The binder covers a patch of a DUF1801 domain-containing protein that takes in the start of the chain, one face of a helix, and neighboring strands and a loop. It is a 77-residue minibinder that meets this surface with its third and fourth helices.

Target: MPDRYRAVGERLHEIIKASSLALTPKVWYGMPGYAKDGKVVVFFRGAADERYMTLGFNETAHLDEGGLWPTAYALKELTAVEEAKIIEIVKRAVG

Starting binder: MKKLNSSMTAEEYFREVLKQSPEAREAVLKSKDVGEAADIVFNAAVEILGDEDKALLLAMKFAEEIEKFYERLKREN

Folding the sequences together gives this model.
């Protein structure tokens, strides 16, 4: 992970892991990911040539809402506001 | 054998993982791309350390250098 995203990634690791005891850290297609029952639910990416990090959710995430819902978020900044939102989303995604 | 830790350079870290896990080295050499290699190195580091958290933090720290290491390793073999 590029230096400019590494500190954010380390903080993301802390808050995602704290959101649920059911999640196990993994590297998944070269990205930090978090698995429940052996299946990755949430992952993040921050490439040097990208202008923001991506926080993504696989189909195993319990985020269904109507006929259309987001499965990925752009993350430019990780303040207390973003942290609180991410914790809520991850808790819901894990179920 | 050296302890895997964040004080290592990326090259030292990746080579030590593959030194301590010949199975991972073989799998990396057979892998199709750097993404697959990153997964293999992480899993080997988990086995060596007994700690998924520490292994993931090291993977994040050294992620920028794995592509260069992978290309060198493939070229040498």
């Amino acid at each position: 992970m590029p230096d400019r995203y590494r500190a954010v990634g380390e903080r993301l690791h802390e808050i995602i892991k704290a959101s649920s005891l059911a999640l196990t850290p993994k590297v998944w297609y070269g990205m930090p990911g978090y698995a429940k029952d052996g299946k990755v639910v949430v992952f993040f990416r921050g490439a040097a040539d990208e202008r923001y990090m991506t926080l993504g959710f696989n189909e195993t995430a319990h985020l269904d809402e109507g006929g259309l819902w987001p499965t990925a978020y752009a993350l430019k900044e990780l303040t207390a506001v973003e942290e609180a939102k991410i914790i809520e989303i991850v808790k819901r995604a894990v179920g | 054998m050296k302890k895997l830790n964040s004080s290592m350079t990326a090259e030292e870290y990746f080579r030590e993982v593959l030194k301590q896990s010949p199975e991972a080295r073989e799998a990396v050499l057979k892998s199709k791309d750097v993404g697959e290699a990153a997964d293999i190195v992480f899993n080997a580091a988990v086995e060596i350390l007994g700690d998924e958290d520490k292994a993931l933090l090291l993977a994040m720290k050294f992620a920028e250098e794995i592509e260069k290491f992978y290309e060198r390793l493939k070229r040498e073999n």

Binder helix 3 lies along target K26 to G30. Helix 4 crosses target M1, the helical face from R6 to K17, and strand residues P25, P32, Y34 and F44. All structures and effects here are computed predictions, untested by experiment. Every mutation is in the binder, and each variant is compared with the baseline, the best design so far.

## Variant 1

What does L57I do in helix 4? The predicted effect is negative. Leucine rests against target H13, whereas isoleucine meets E10, and binder D39 loses its hold on target W28 and Y29. Branching near the backbone may alter how the helix sits, and new salt bridges to target K17 and K26 apparently do not compensate.

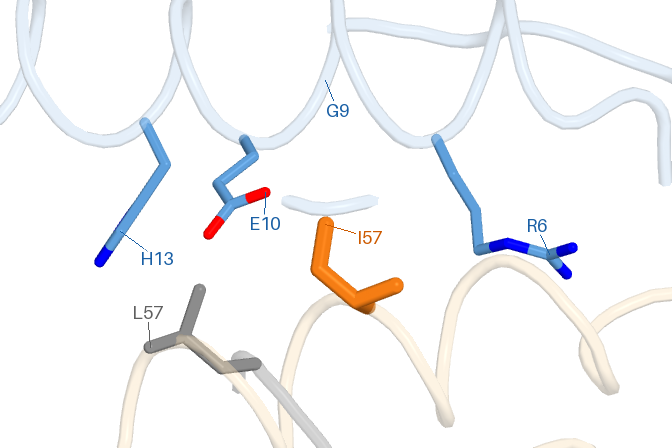
L57I near target R6, G9, E10 and H13, with the old side chain gray, the new one orange and target residues blue. Dashes in these pictures mark polar contacts in a single prediction; only those that persist from model to model count as bonds in the text.

## Variant 2

How does D39T fare in helix 3? It is predicted to bind worse. Aspartate lies against target V27 and W28 and hydrogen-bonds to the backbone of Y29 and G30. Threonine makes only a backbone hydrogen bond to V27, suggesting that the carboxylate is better suited to accepting bonds from the loop.

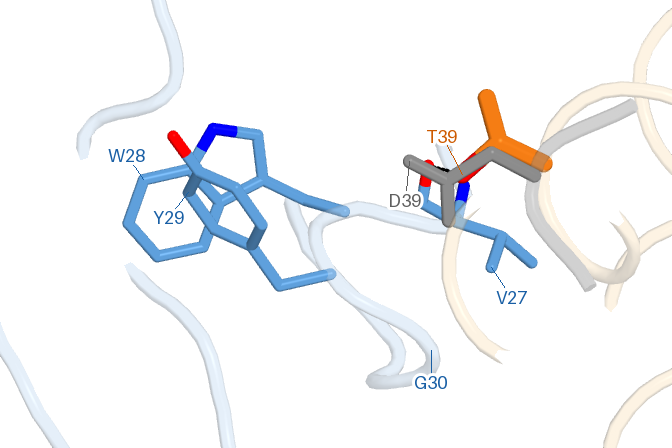
D39T with target V27, W28, Y29 and G30.

## Variant 3

What follows from G35K, also in helix 3? A predicted gain, which makes it the baseline. Glycine only grazes target Y29 and G30, while lysine's long side chain lies against Y29, probably covering more of the ring. Binder E64 also picks up a hydrogen bond to the backbone of target D3.

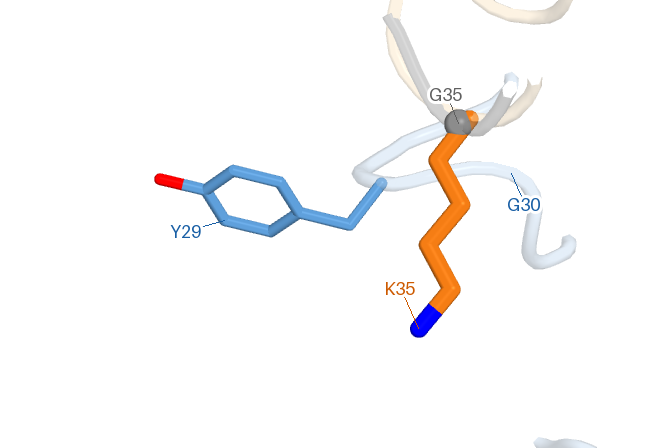
G35K beside target Y29 and G30.

## Variant 4

What about D39T/L56W/M60L/A63Q? The predicted loss is large, and no reliable binding pose emerges. In the baseline, binder L56 nestles among target H13, P25, P32 and Y34, M60 reaches M1, G9, E10, P32 and F44, and A63 touches M1. Tryptophan might crowd its site and leucine fall short, but the blame cannot be apportioned, and D39T is already unfavorable alone.

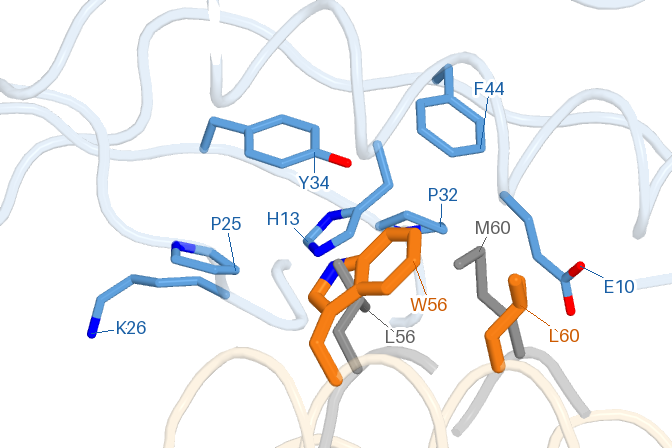
L56W and M60L among target E10, H13, P25, K26, P32, Y34 and F44.

## Variant 5

Does K19E in helix 1 matter? The predicted effect is neutral, so K19 stays. Neither side chain keeps up any contact with the target, which probably explains why the charge can be reversed.

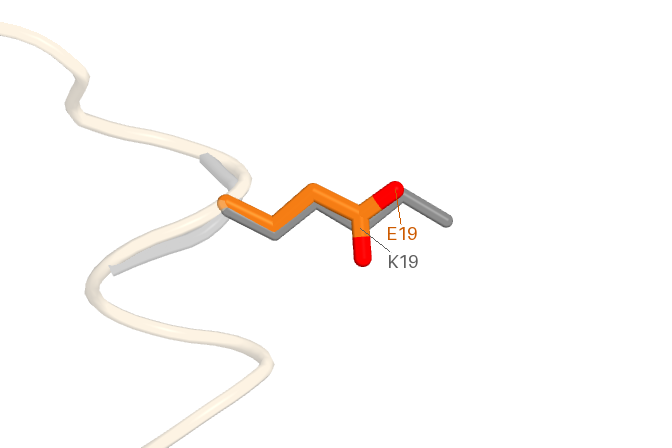
K19E, with no target residue near enough to draw.

## Variant 6

How does K35R/F42Y/K61P/A63S compare? It is computed to be strongly unfavorable, although much of the contact survives. Arginine still meets target Y29, tyrosine keeps K26 and V27 and adds a hydrogen bond to the P25 backbone, and proline still touches R6. Serine only brushes M1, and binder E64 loses its bond to target D3. Proline within helix 4 is a plausible culprit because it interrupts helical hydrogen bonding, but it is not tested alone.

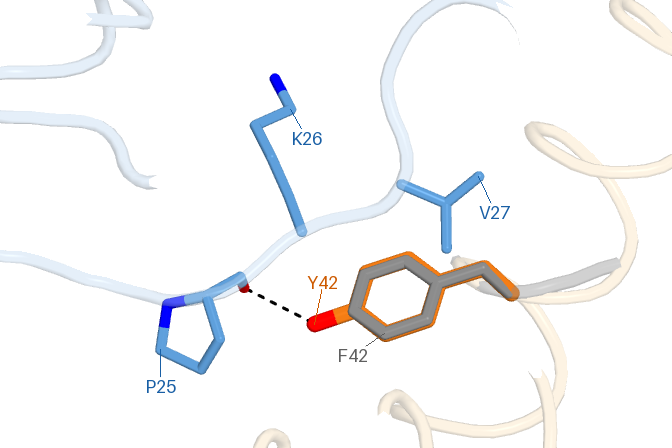
F42Y beside target P25, K26 and V27.

## Variant 7

What happens with F42E in helix 3? It is predicted to bind far worse and has no dependable pose. Phenylalanine lies over target K26 and V27. Although glutamate could in principle pair with the lysine, this site seems to need a broad nonpolar surface.

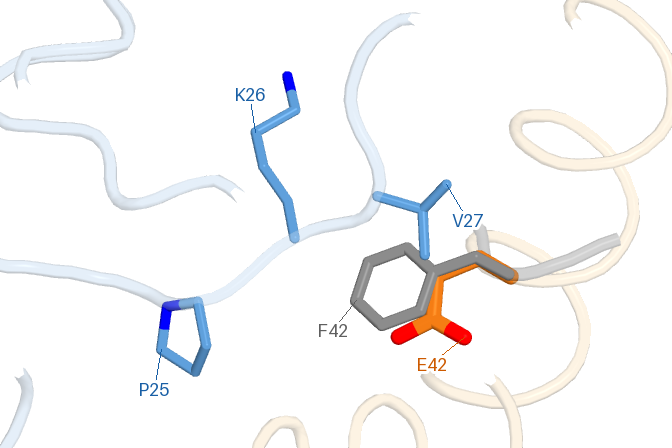
F42E with target P25, K26 and V27.

## Variant 8

What is the effect of K35D? A predicted loss. Aspartate still touches target Y29, but binder D53 loses its packing with target K17 and E64 its bond to D3. A short acid may suit the ring less than lysine's long chain does, though the local contacts do not settle the cause.

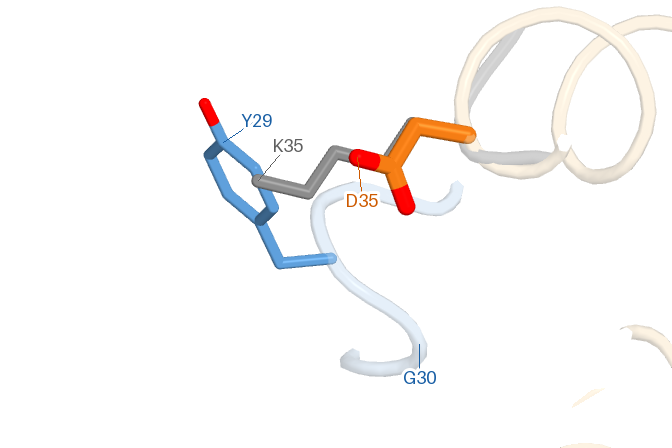
K35D near target Y29 and G30, with the old binder overlaid on the new pose.

## Variant 9

How does D53R in helix 4 turn out? The predicted effect is strongly negative, and the binder cannot be placed reliably. Aspartate forms a salt bridge with target K17. Arginine would remove that pairing and bring positive charges together.

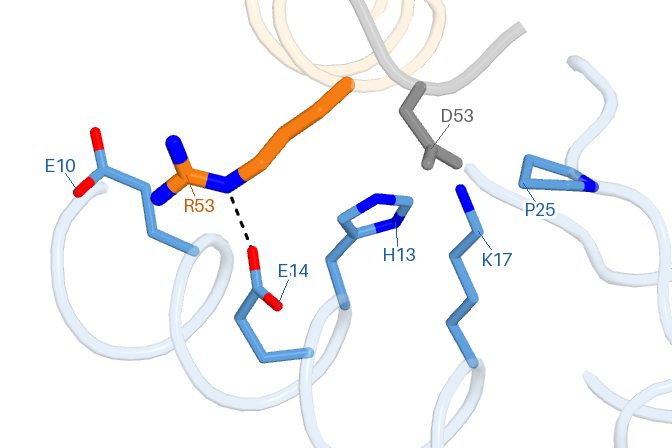
D53R with target E10, H13, E14, K17 and P25.

## Variant 10

What does F42S/L56A/K61R/A63V do? It brings a large predicted loss, with no trustworthy pose. Serine and alanine strip away the bulk that covers target K26 and V27 and fills the site by P32 and Y34. That is a likely cause, but it cannot be separated from the changes facing target R6 and M1.

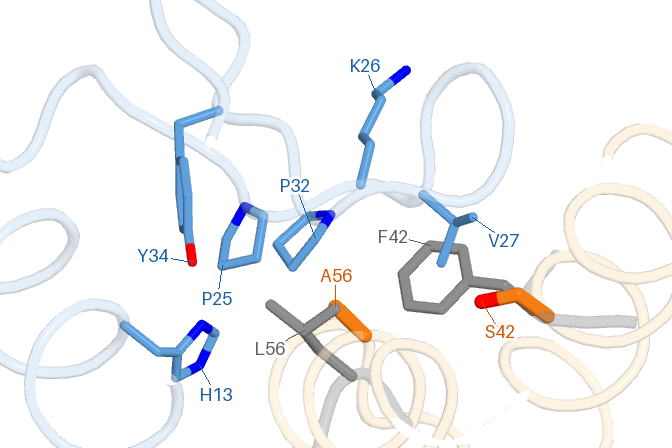
L56A and F42S with target H13, P25, K26, V27, P32 and Y34.

## Variant 11

What comes of N43D in helix 3? It is computed to be favorable and joins the baseline. Neither residue holds a steady contact with the target, and binder E64 loses its bond to target D3, so contacts do not explain the gain. Longer-range attraction to target K26 is one possibility.

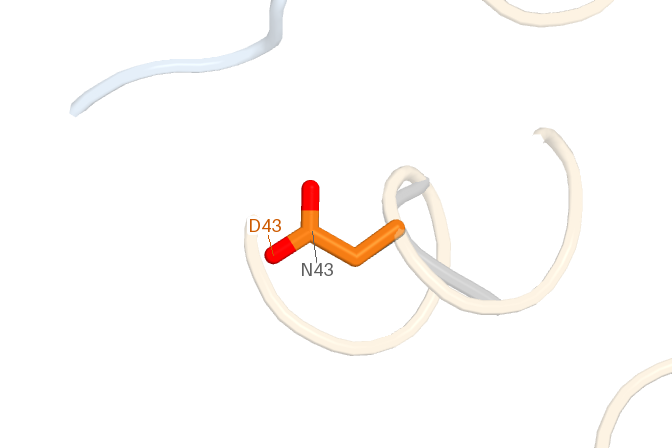
N43D, with no target residue close enough to show.

## Variant 12

And V34S/E52A/A63S/E65G? The variant is predicted to bind better, and all four mutations are carried forward. In helix 4, S63 hydrogen-bonds to the backbone of target M1, which alanine only grazed, while A52 keeps target P25 but gives up T24. Binder D43 now forms a salt bridge with target K26. Positions 34 and 65 have no lasting target contact before or after. The new polar bonds may help, but no single mutation can be credited.

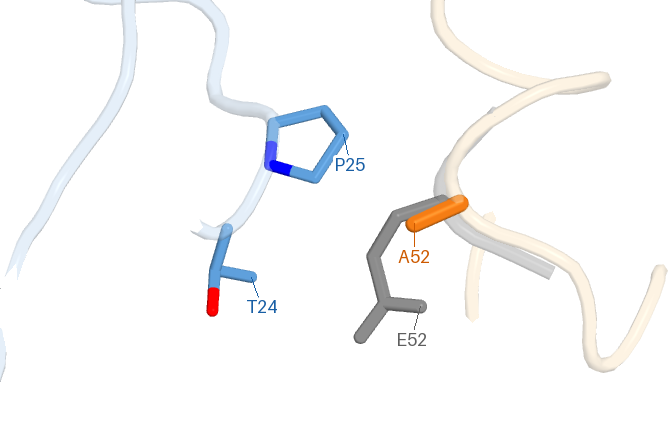
E52A beside target T24 and P25.

## Variant 13

What does D53W change? The predicted loss is large. Aspartate hydrogen-bonds to target H13 and pairs with K17, whereas tryptophan lies against M1, G9, E10, H13 and F44 in a shifted pose. Binder K35 leaves target Y29, and D39 leaves V27 and W28. Together with D53R, this suggests that a small acid here helps hold the binder in register.

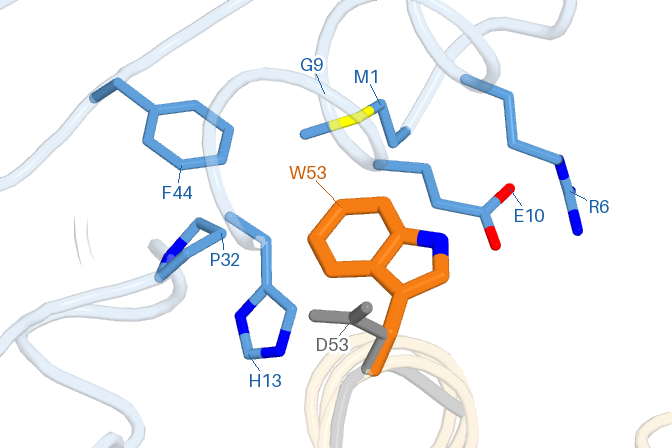
D53W with target M1, R6, G9, E10, H13, P32 and F44, the old binder overlaid on the new pose.

## Variant 14

How does K61N in helix 4 fare? Predicted binding is essentially unchanged, and K61 stays. Lysine lies against target R6 despite their like charges; asparagine hardly reaches it, while binder L57 gains contact with target H13. Reduced repulsion may offset the lost packing.

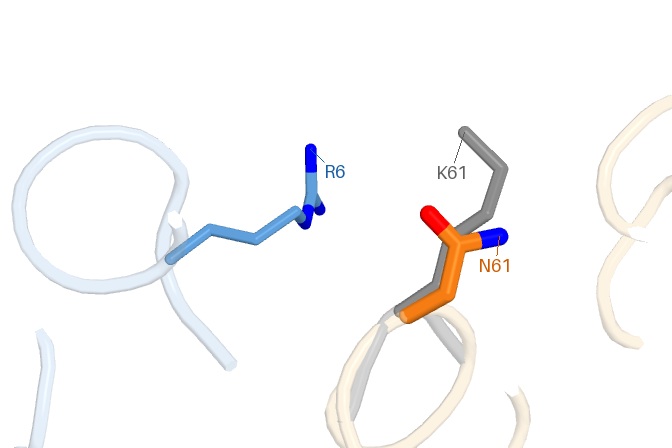
K61N beside target R6.

## Variant 15

What about E64A, a turn farther along? The predicted effect is again neutral, and E64 remains. Glutamate rests against target M1 and P2, while alanine only brushes M1. This packing at the edge of the site appears to contribute little.

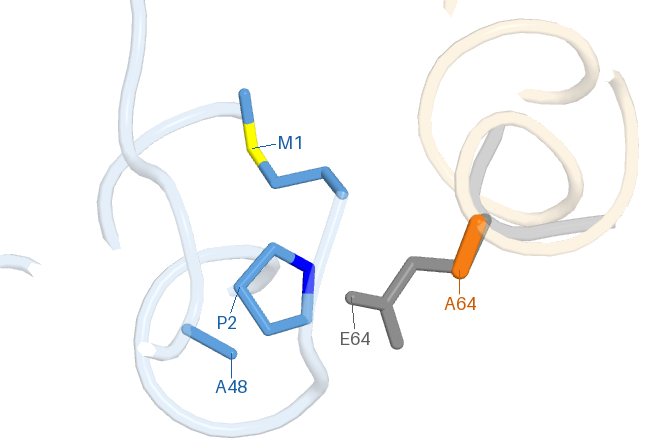
E64A with target M1, P2 and A48.

## Variant 16

What is the result of F42M? It is computed to be unfavorable. Methionine keeps target K26 and V27 but loses P25, which phenylalanine reaches in this baseline. The smaller penalty than with glutamate fits a nonpolar site best covered by a flat ring.

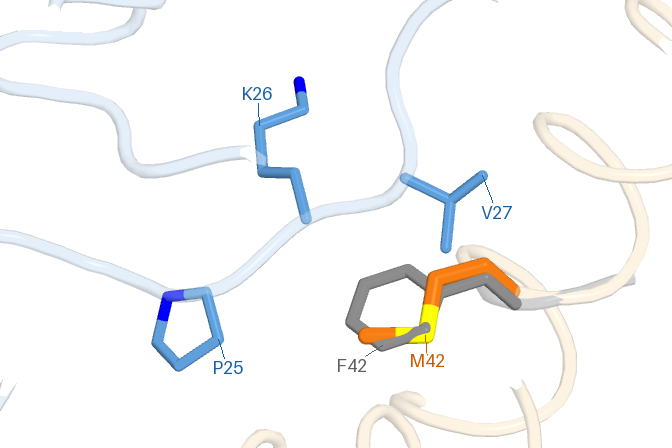
F42M against target P25, K26 and V27.

## Variant 17

What happens with M60E in helix 4? The predicted effect is strongly negative. The backbone hydrogen bond to target M1 and the contact with P32 survive, but packing against M1, G9, E10 and F44 disappears. Binder D53 also loses its bond to target H13. A carboxylate is probably costly in this largely nonpolar site, especially beside target E10.

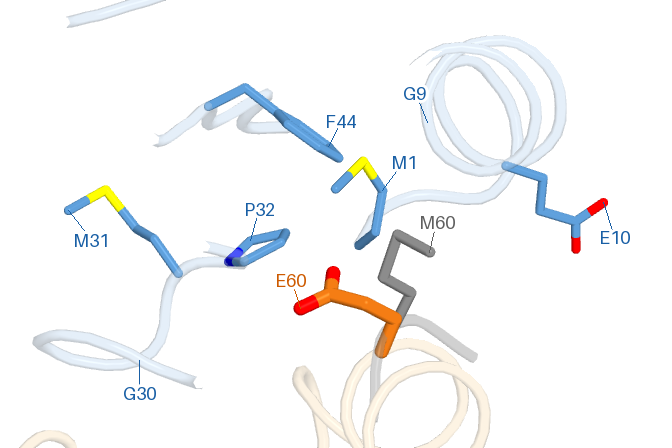
M60E among target M1, G9, E10, G30, M31, P32 and F44.

## The resulting design

The best design is variant 12, which carries V34S/G35K/N43D/E52A/A63S/E65G relative to the start. It is predicted to bind far better than the starting binder, with a confidently modelled interface.

Final binder: MKKLNSSMTAEEYFREVLKQSPEAREAVLKSKDSKEAADIVFDAAVEILGDADKALLLAMKFSEGIEKFYERLKREN

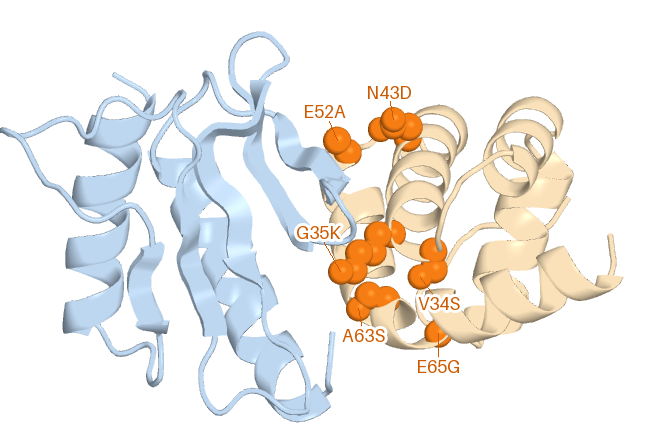
The final complex, with the target pale blue, the binder pale orange and side chains that differ from the start as orange spheres.

## What this target wants

The predictions favor nonpolar contacts flanked by well-placed acids. In helix 3, they favor phenylalanine at 42 over target P25, K26 and V27, aspartate at 39 against the Y29 and G30 backbone, lysine at 35 along Y29, and aspartate at 43 near K26.

In helix 4, they favor aspartate at 53 for target H13 and K17, methionine at 60 reaching toward P32 and F44, and leucine over isoleucine at 57. Leucine at 56 is worth keeping, though it is only ever changed alongside other residues. Likewise, A52 and S63 are supported only as part of a group. Binder positions 19, 61 and 64 tolerate the single substitutions tried.

The predictions argue against acids at binder positions 35, 42 and 60, threonine at 39, methionine at 42, and bulky or positive residues at 53. Proline within helix 4 is also suspect, on less direct evidence.